# Reading a nanobody interface on a DUF1330 protein

An arginine on a helix marks this site on a DUF1330 domain-containing protein from Pseudomonadota. Its side chain offers a binder both a hydrocarbon stem to lean on and a charged tip for polar bonds. The binder here is a nanobody, and each chain is numbered sequentially.

Target: MSTNSCQALVQLFLPVYGNDGKAFPRAMFDAVRDELTEEFGGATAFAHSPAVGAWEDDDGDVCRDDVILYEVMADTLDREWWQGYRKTLEARFEQEEILLRATAVERL

Starting nanobody: QVQLQESGGGLVQAGGSLRLSCAASGYSVSDYETGWYRQAPGKEREFVAAIVDEGETYYADSVKGRFTISRDNAKNTVYLQMNSLKPEDTAVYYCAASTDDSPFDDYWGQGTQVTVSS

Predicted starting complex, target first:
């Protein structure tokens, strides 16, 4: 009788650099990973450039538009929790809008 | 070359205190972020506390109010004062420095064992 058995893959994108061009402390990214791990049992974080294919030229310098991508598998999508969490992160990272998206997935 | 050496670990009873030290060389603790991380057996390494170049401090929720990170710039050393210790705080504690312009490039110490008995 389940009508909503699909899992959600939630992707959260945080900027590496603040508006002043300085990288946010590593501690802030580690805290987000640990917070997501506590809430969902696991989270994977990746360094990611939004223009990855266009840049291909990573010569060891960090691009200003680099992001950290967090991926979380959730059994159900708690929209209220995620909306609250996004607002917390927008304040913490001084961003007006943080990209957060979810994709329905089938566990195989 | 960056080198970090932790000390001050040991066995302590629950409710007790320990102070960890991280002696740094190859960078100035006043110029870069230095942090403490811990790893319990069978668990992933987790963030504990950090102090950034401007002196601002960050803590994991699990240690807020019990642990205090500080530094002595003259000795180029970062400290973690651990109070009200719990068995759950048992772990190897690592000092790490972020001295590059990327948050993913770190230098790590060898770790110091902290064991909290009930």
């Amino acid at each position: 009788m389940s009508t909503n058995s699909c899992q959600a893959l939630v992707q959260l994108f945080l900027p590496v650099y603040g508006n002043d061009g300085k990288a946010f402390p590593r501690a802030m990214f580690d805290a987000v990973r640990d917070e997501l791990t506590e809430e969902f049992g696991g989270a994977t974080a990746f360094a990611h450039s939004p223009a990855v294919g266009a840049w291909e030229d990573d010569d060891g310098d960090v691009c200003r538009d680099d992001v950290i991508l967090y991926e979380v598998m959730a059994d159900t999508l708690d929209r209220e929790w995620w909306q609250g969490y996004r607002k917390t992160l927008e304040a913490r990272f001084e961003q007006e809008e943080i990209l957060l998206r979810a994709t329905a997935v089938e566990r195989l | 070359q960056v080198q970090l050496q932790e000390s001050g670990g040991g066995l302590v009873q629950a409710g007790g205190s320990l102070r960890l030290s991280c002696a740094a060389s190859g960078y100035s603790v006043s110029d870069y972020e230095t942090g403490w991380y811990r790893q319990a057996p069978g668990k992933e390494r987790e963030f504990v506390a950090a102090i950034v170049d401007e002196g601002e401090t960050y803590y994991a929720d699990s240690v807020k109010g019990r642990f205090t990170i500080s530094r002595d710039n003259a000795k180029n050393t970062v400290y973690l004062q651990m109070n009200s210790l719990k068995p759950e705080d048992t772990a190897v504690y690592y000092c790490a420095a972020s001295t590059d312009d990327s948050p993913f490039d770190d230098y790590w110490g060898q770790g110091t064992q902290v064991t909290v008995s009930s």

All structures and binding outcomes here are computational estimates, and none has been measured.

At the start, the nanobody's Glu33, Pro103 and Asp106 meet that arginine, the target's Arg26, while its framework Tyr37 and Phe47 rest on the target's Asp30. Each round makes substitutions in the parent sequence, the best nanobody so far, and is compared with it.

## Round 1: S28T, S102N, D106S

What happens when CDR1 and CDR3 change together?

Result: The modelled interaction gets stronger, and this becomes the parent sequence. The nanobody's Ser106 hydrogen-bonds to the target's Arg26, replacing a salt bridge. Its Asn102 reaches the target's Val62, and its Phe104 gains the target's Phe29, while its position 28 stays out of contact. Its Asp61 also leaves the like-charged Glu35 of the target. No single substitution can take the credit.

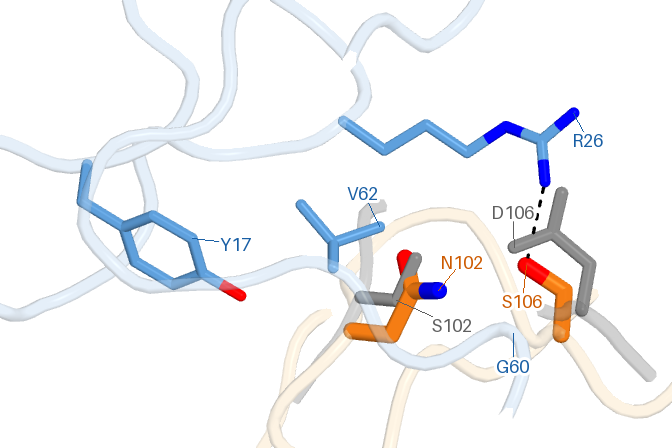
D106S and S102N near the target's Arg26 and Val62, with old side chains gray, new ones orange and target residues blue. In every panel, a dashed line is a polar contact in that particular model; some don't hold up in repeat predictions, and the text doesn't count them.

## Round 2: E33I, P103Q, F104I

Can CDR1 and CDR3 trade these contact residues?

Result: Predicted binding weakens sharply, and no reliable pose emerges. The nanobody's Glu33 had hydrogen-bonded to the target's backbone at Arg26 and Ala27, which an isoleucine side chain cannot do. The CDR3 rings that covered the target's Val16, Ala23, Phe29 and Ile68 are gone too.

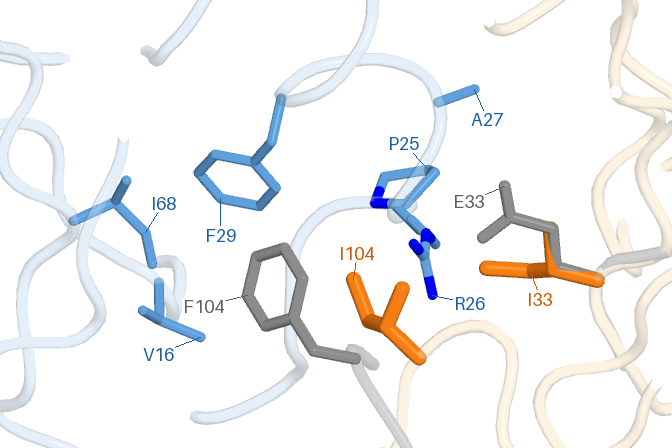
F104I and E33I laid onto the earlier pose, near the target's Arg26, Ala27, Phe29 and Ile68.

## Round 3: E33F, D53N, F104M

What follows from a substitution in every CDR?

Result: The variant comes out far behind in the prediction and cannot be placed confidently. The nanobody gives up Glu33's hydrogen bonds, the charge pairing Asp53 with the target's Lys22, and the ring of Phe104. Any of these could contribute.

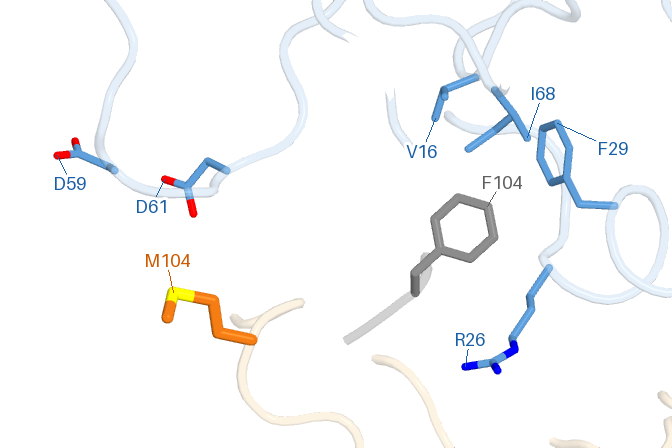
F104M laid onto the earlier pose, near the target's Arg26, Phe29 and Ile68.

## Round 4: F104Y

What does a hydroxyl on this CDR3 ring do?

Result: It is predicted to weaken binding. The nanobody's Tyr104 keeps the target's Ile68 and reaches its Val16 and Ala47, but loses its Arg26 and Phe29. The nanobody's Pro103 also comes off that arginine. The polar tip may suit this greasy patch poorly and shift the loop.

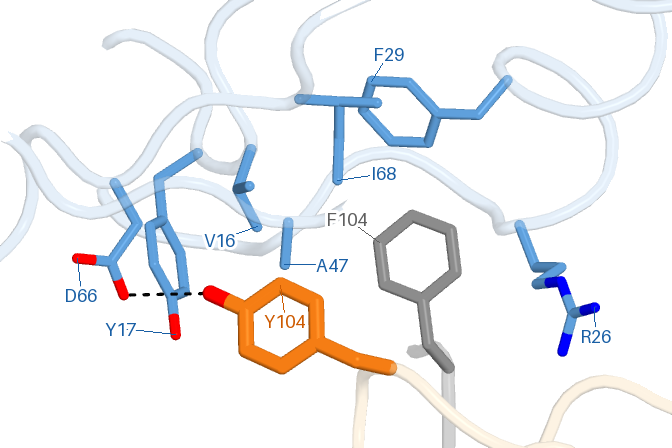
F104Y among the target's Val16, Arg26, Phe29, Ala47 and Ile68.

## Round 5: Y58W

How does a larger ring fare in CDR2?

Result: The modelled interaction is about the same, so the parent sequence stays. The nanobody's Trp58 keeps the target's Ala27 and Met28, and trades its Pro25 for its Ala31. Either ring seems able to cover this nonpolar surface.

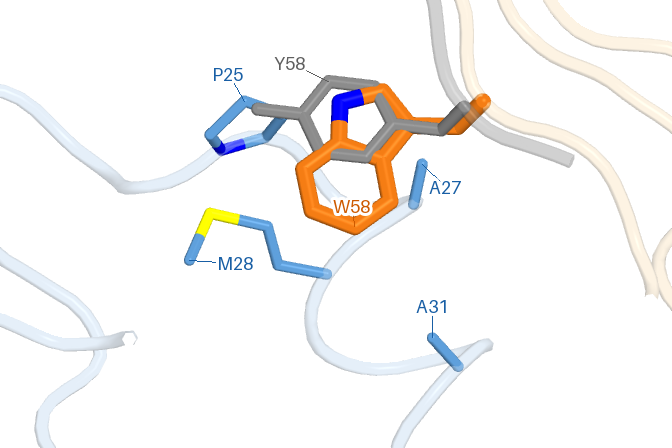
Y58W beside the target's Pro25, Ala27, Met28 and Ala31.

## Round 6: A50Q

What does a longer, polar side chain do here in CDR2?

Result: It is predicted to diminish binding greatly, leaving the pose uncertain. The nanobody's Ala50 only grazes the target's Ala27, so glutamine may lack room between the proteins.

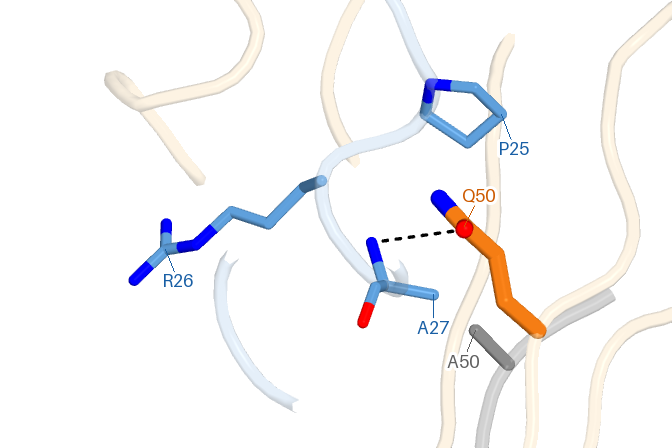
A50Q near the target's Pro25, Arg26 and Ala27.

## Round 7: S106E

What if this CDR3 position is acidic again?

Result: Predicted binding holds level, and serine stays. The nanobody's Glu106 forms a salt bridge with the target's Arg26 in place of serine's hydrogen bond. The cost of drawing charges out of water may offset their attraction.

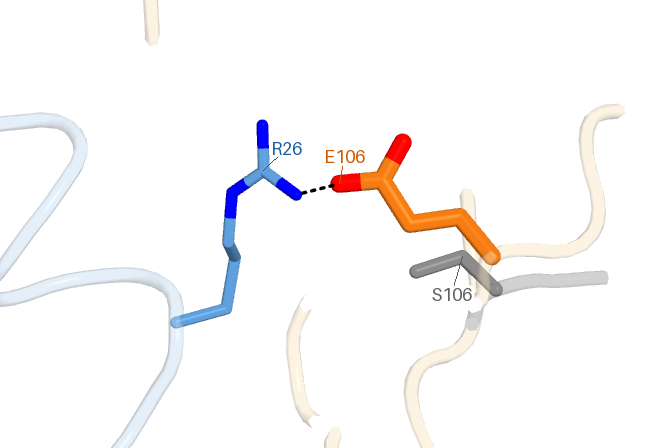
S106E beside the target's Arg26.

## Round 8: D53Y, S98R

How do tyrosine in CDR2 and arginine in CDR3 fare?

Result: The modelled interaction gets much weaker, with no dependable pose. The nanobody's Tyr53 cannot keep the salt bridge to the target's Lys22. Its Arg98 puts bulk and positive charge where serine just brushed the target's Arg26, a plausible but untested cause.

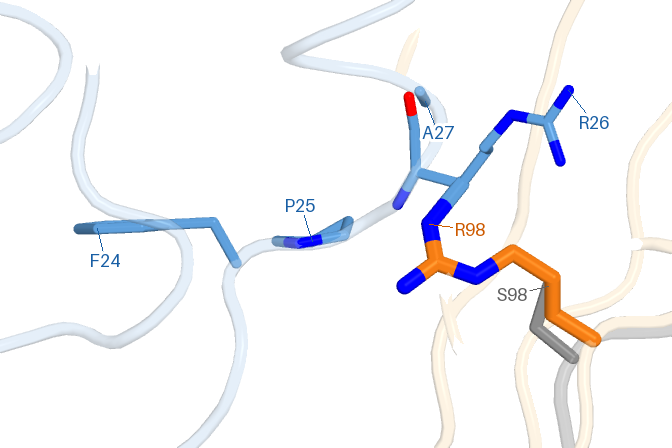
S98R near the target's Pro25, Arg26 and Ala27.

## Round 9: E54S

What does removing this CDR2 charge do?

Result: The prediction hardly moves, and the substitution is not kept. The nanobody's Glu54 only skims the target's Lys22 in the parent sequence, and Ser54 makes no lasting contact, so little seems at stake.

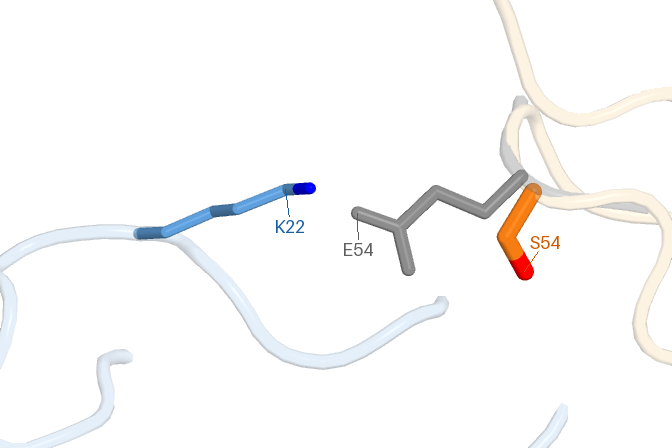
E54S with the target's Lys22.

## Round 10: P103T

Can threonine stand in for the CDR3 proline?

Result: Predicted binding falls steeply, and the pose becomes unreliable. The nanobody's Pro103 had nestled against the target's Val16, Ala23 and Arg26. Its ring probably supplies both a close fit and a constrained loop shape.

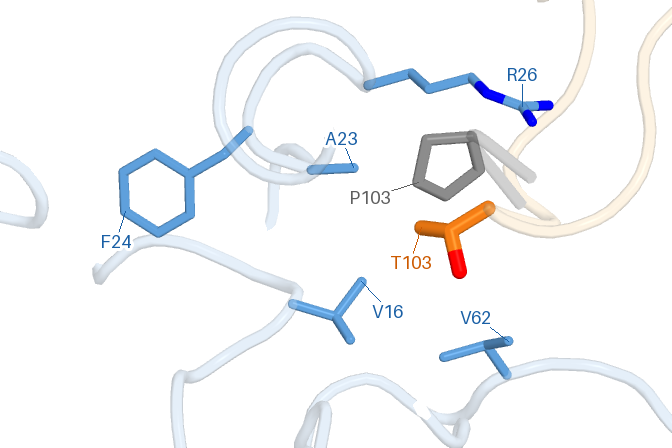
P103T laid onto the earlier pose, near the target's Val16, Ala23 and Arg26.

## Round 11: E33Y, D53Q

What if acids in CDR1 and CDR2 become neutral but stay polar?

Result: The pair comes out far behind in the prediction, without a trustworthy pose. Tyrosine may be too bulky to reproduce the nanobody's Glu33 bonds to the target backbone, and glutamine has no charge for the target's Lys22.

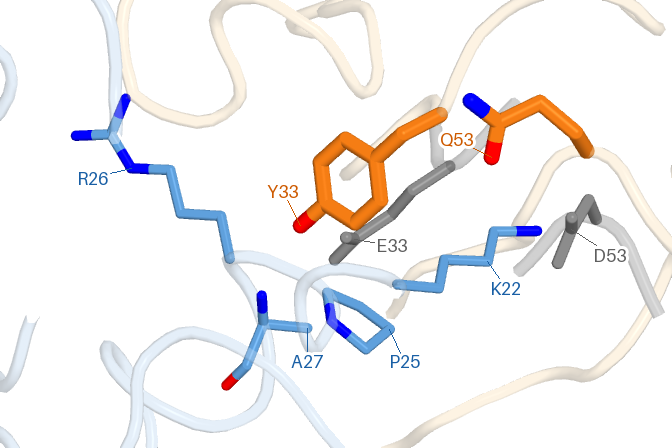
E33Y and D53Q near the target's Lys22, Arg26 and Ala27.

## Round 12: S106I

How does a hydrophobic side chain fare at this CDR3 position?

Result: The modelled interaction gets weaker. The nanobody's Ile106 lies against the target's Arg26 but loses the hydrogen bond. Since serine and glutamate perform alike, the arginine seems to want a polar partner here.

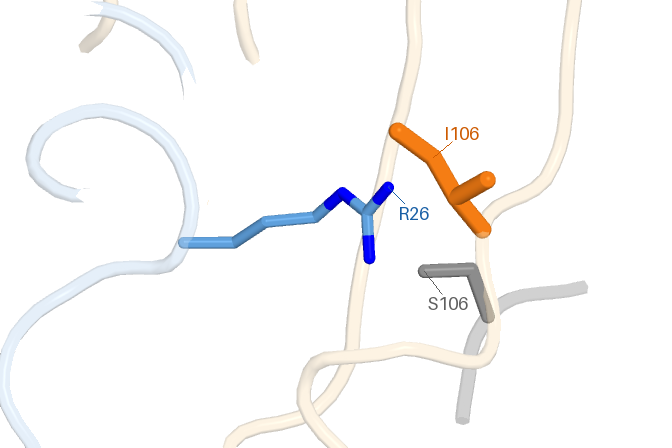
S106I beside the target's Arg26.

## Round 13: T99S, D100L

What comes of changing CDR3 residues that have no steady target contact?

Result: Together they are predicted to boost binding, and both enter the parent sequence. The nanobody's Leu100 lightly touches the target's Ala23, while its Ser99 stays clear. Its Ser98 now rests on the target's Arg26, and its Phe47 regains a backbone hydrogen bond to the target's Asp34. The loop may be better seated. The gain comes even though the nanobody's Asp53 loses its salt bridge to the target's Lys22.

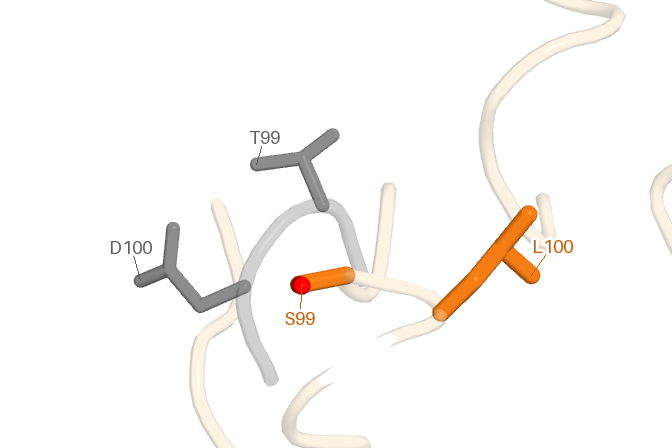
D100L and T99S, with the old binder laid onto the new pose and no target residue close enough to draw.

## Round 14: Y58K, P103F, D105S

What happens when CDR2 loses a ring and CDR3 takes a larger one?

Result: Predicted binding drops heavily, and no pose is convincing. Lysine replaces the nanobody tyrosine that covered the target's Pro25, Ala27 and Met28, and the closely fitted Pro103 is lost. The nanobody's Asp105 had no steady contact. Their separate effects are unknown.

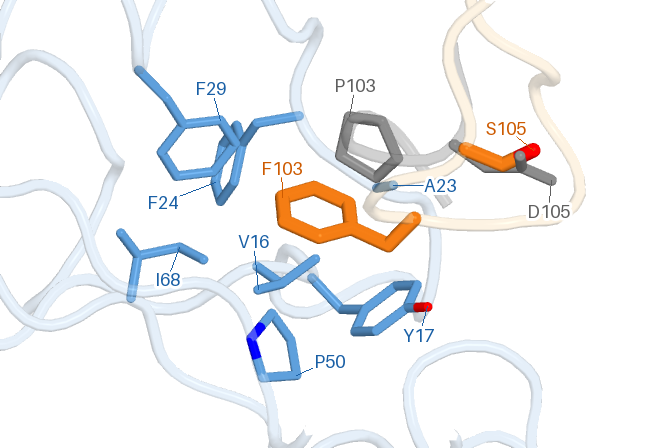
P103F and D105S laid onto the earlier pose, near the target's Val16, Ala23 and Phe29.

## Round 15: E33I, N102I, F104R

How do isoleucines in CDR1 and CDR3 combine with a new arginine?

Result: They are predicted to weaken binding severely, leaving the placement unresolved. The nanobody's Asn102 has no stable contact by now, but its Glu33 hydrogen bonds are removed, and charge replaces the ring facing the target's Phe29 and Ile68.

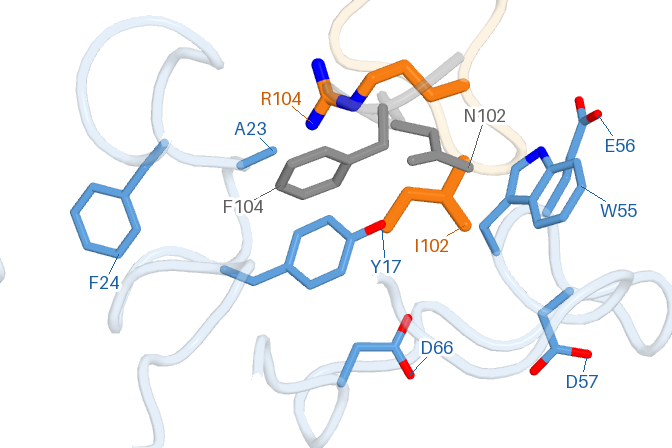
F104R and N102I laid onto the earlier pose, with the target's Tyr17, Ala23, Trp55 and Asp66.

## Round 16: P103F, F104L

What if CDR3's phenylalanine moves back one position, with leucine following it?

Result: The variant comes out far behind in the prediction. The nanobody's Phe103 takes over the target's Arg26, Phe29 and Ile68, but Leu104 makes only glancing contact. Proline's contacts with the target's Val16 and Ala23 vanish, as does the backbone bond from the nanobody's Asp101 to the target's Tyr17. Filling the aromatic site alone appears insufficient.

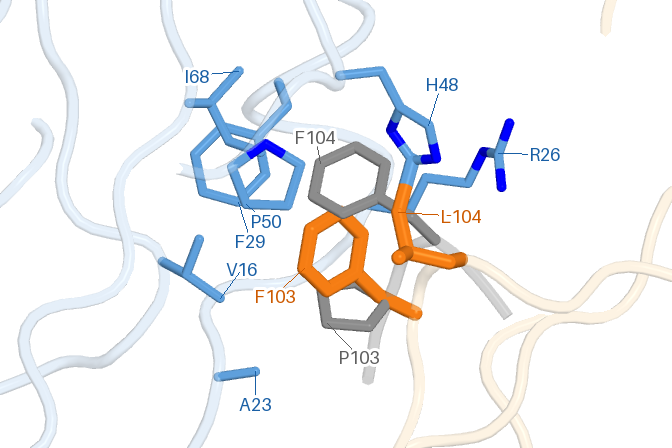
P103F and F104L among the target's Val16, Ala23, Arg26, Phe29 and Ile68.

## Round 17: G55S

What does serine do in place of this CDR2 glycine?

Result: It is predicted to strengthen binding and joins the parent sequence. Neither residue holds a target contact, though the nanobody's Phe104 settles back onto the target's Arg26. The contacts do not explain how this distant change acts.

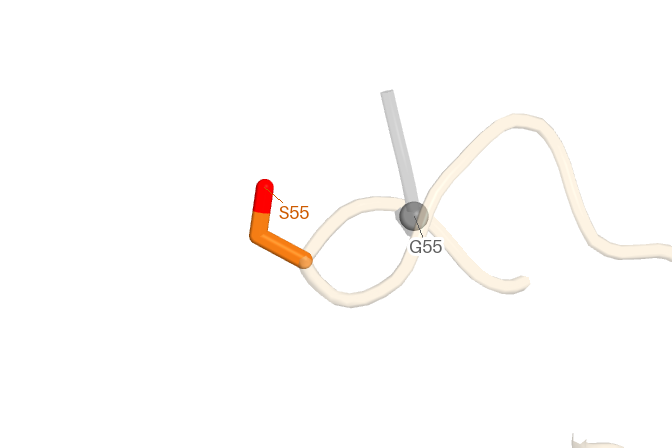
G55S, with the old binder laid onto the new pose and no target residue close enough to draw.

## Round 18: E33L, Y58F

How do less polar side chains fare in CDR1 and CDR2?

Result: The modelled interaction gets far weaker, and the pose is no longer credible. The nanobody's Phe58 retains a ring for the target's Pro25, Ala27 and Met28. Losing the hydrogen bonds of its Glu33 is the likelier cause, though not an isolated one.

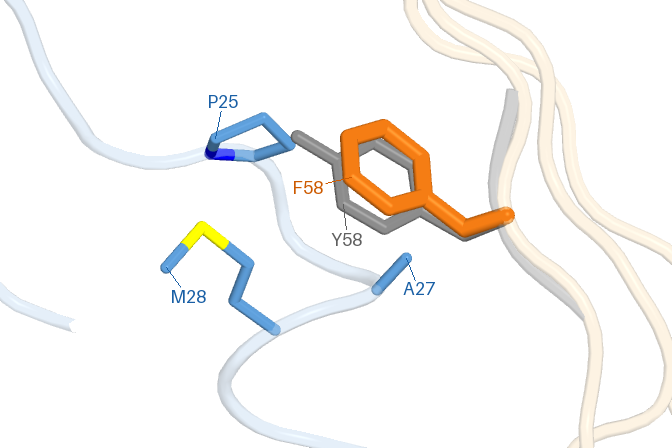
Y58F laid onto the earlier pose, beside the target's Pro25, Ala27 and Met28.

## The final nanobody

The best design, from round 17, carries S28T, G55S, T99S, D100L, S102N and D106S. It comes out far ahead of the start in the prediction, with moderate confidence in its interface.

Final sequence: QVQLQESGGGLVQAGGSLRLSCAASGYTVSDYETGWYRQAPGKEREFVAAIVDESETYYADSVKGRFTISRDNAKNTVYLQMNSLKPEDTAVYYCAASSLDNPFDSYWGQGTQVTVSS

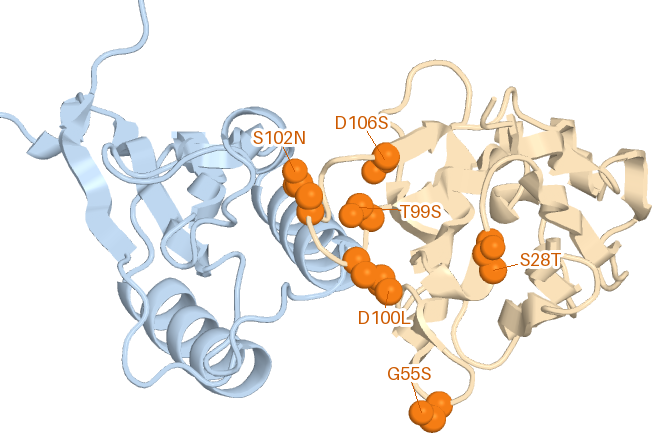
The final complex, with the target pale blue, the nanobody pale orange and side chains that differ from the start as orange spheres.

## What does this target want from a binder?

The predictions favor surrounding the target's Arg26. In CDR3, that means proline at 103 against the target's Val16 and Ala23, phenylalanine at 104 against its Phe29 and Ile68, and a polar partner for the arginine, serine or glutamate, at 106. They also favor the nanobody's Glu33 bonding to the target backbone, although it is only ever replaced alongside other residues.

Around this core, the models accept tyrosine or tryptophan at nanobody position 58 and favor the small Ala50. The framework's Tyr37 and Phe47 stay on the target's Asp30 but are untested, and a salt bridge to the target's Lys22 appears dispensable.

The predictions argue against replacing the nanobody's Pro103, adding a hydroxyl at 104, lengthening 50 to glutamine or making 106 hydrophobic, and they suggest caution with arginine at 98. Every predicted gain leaves the central contact residues intact and includes changes at their margins.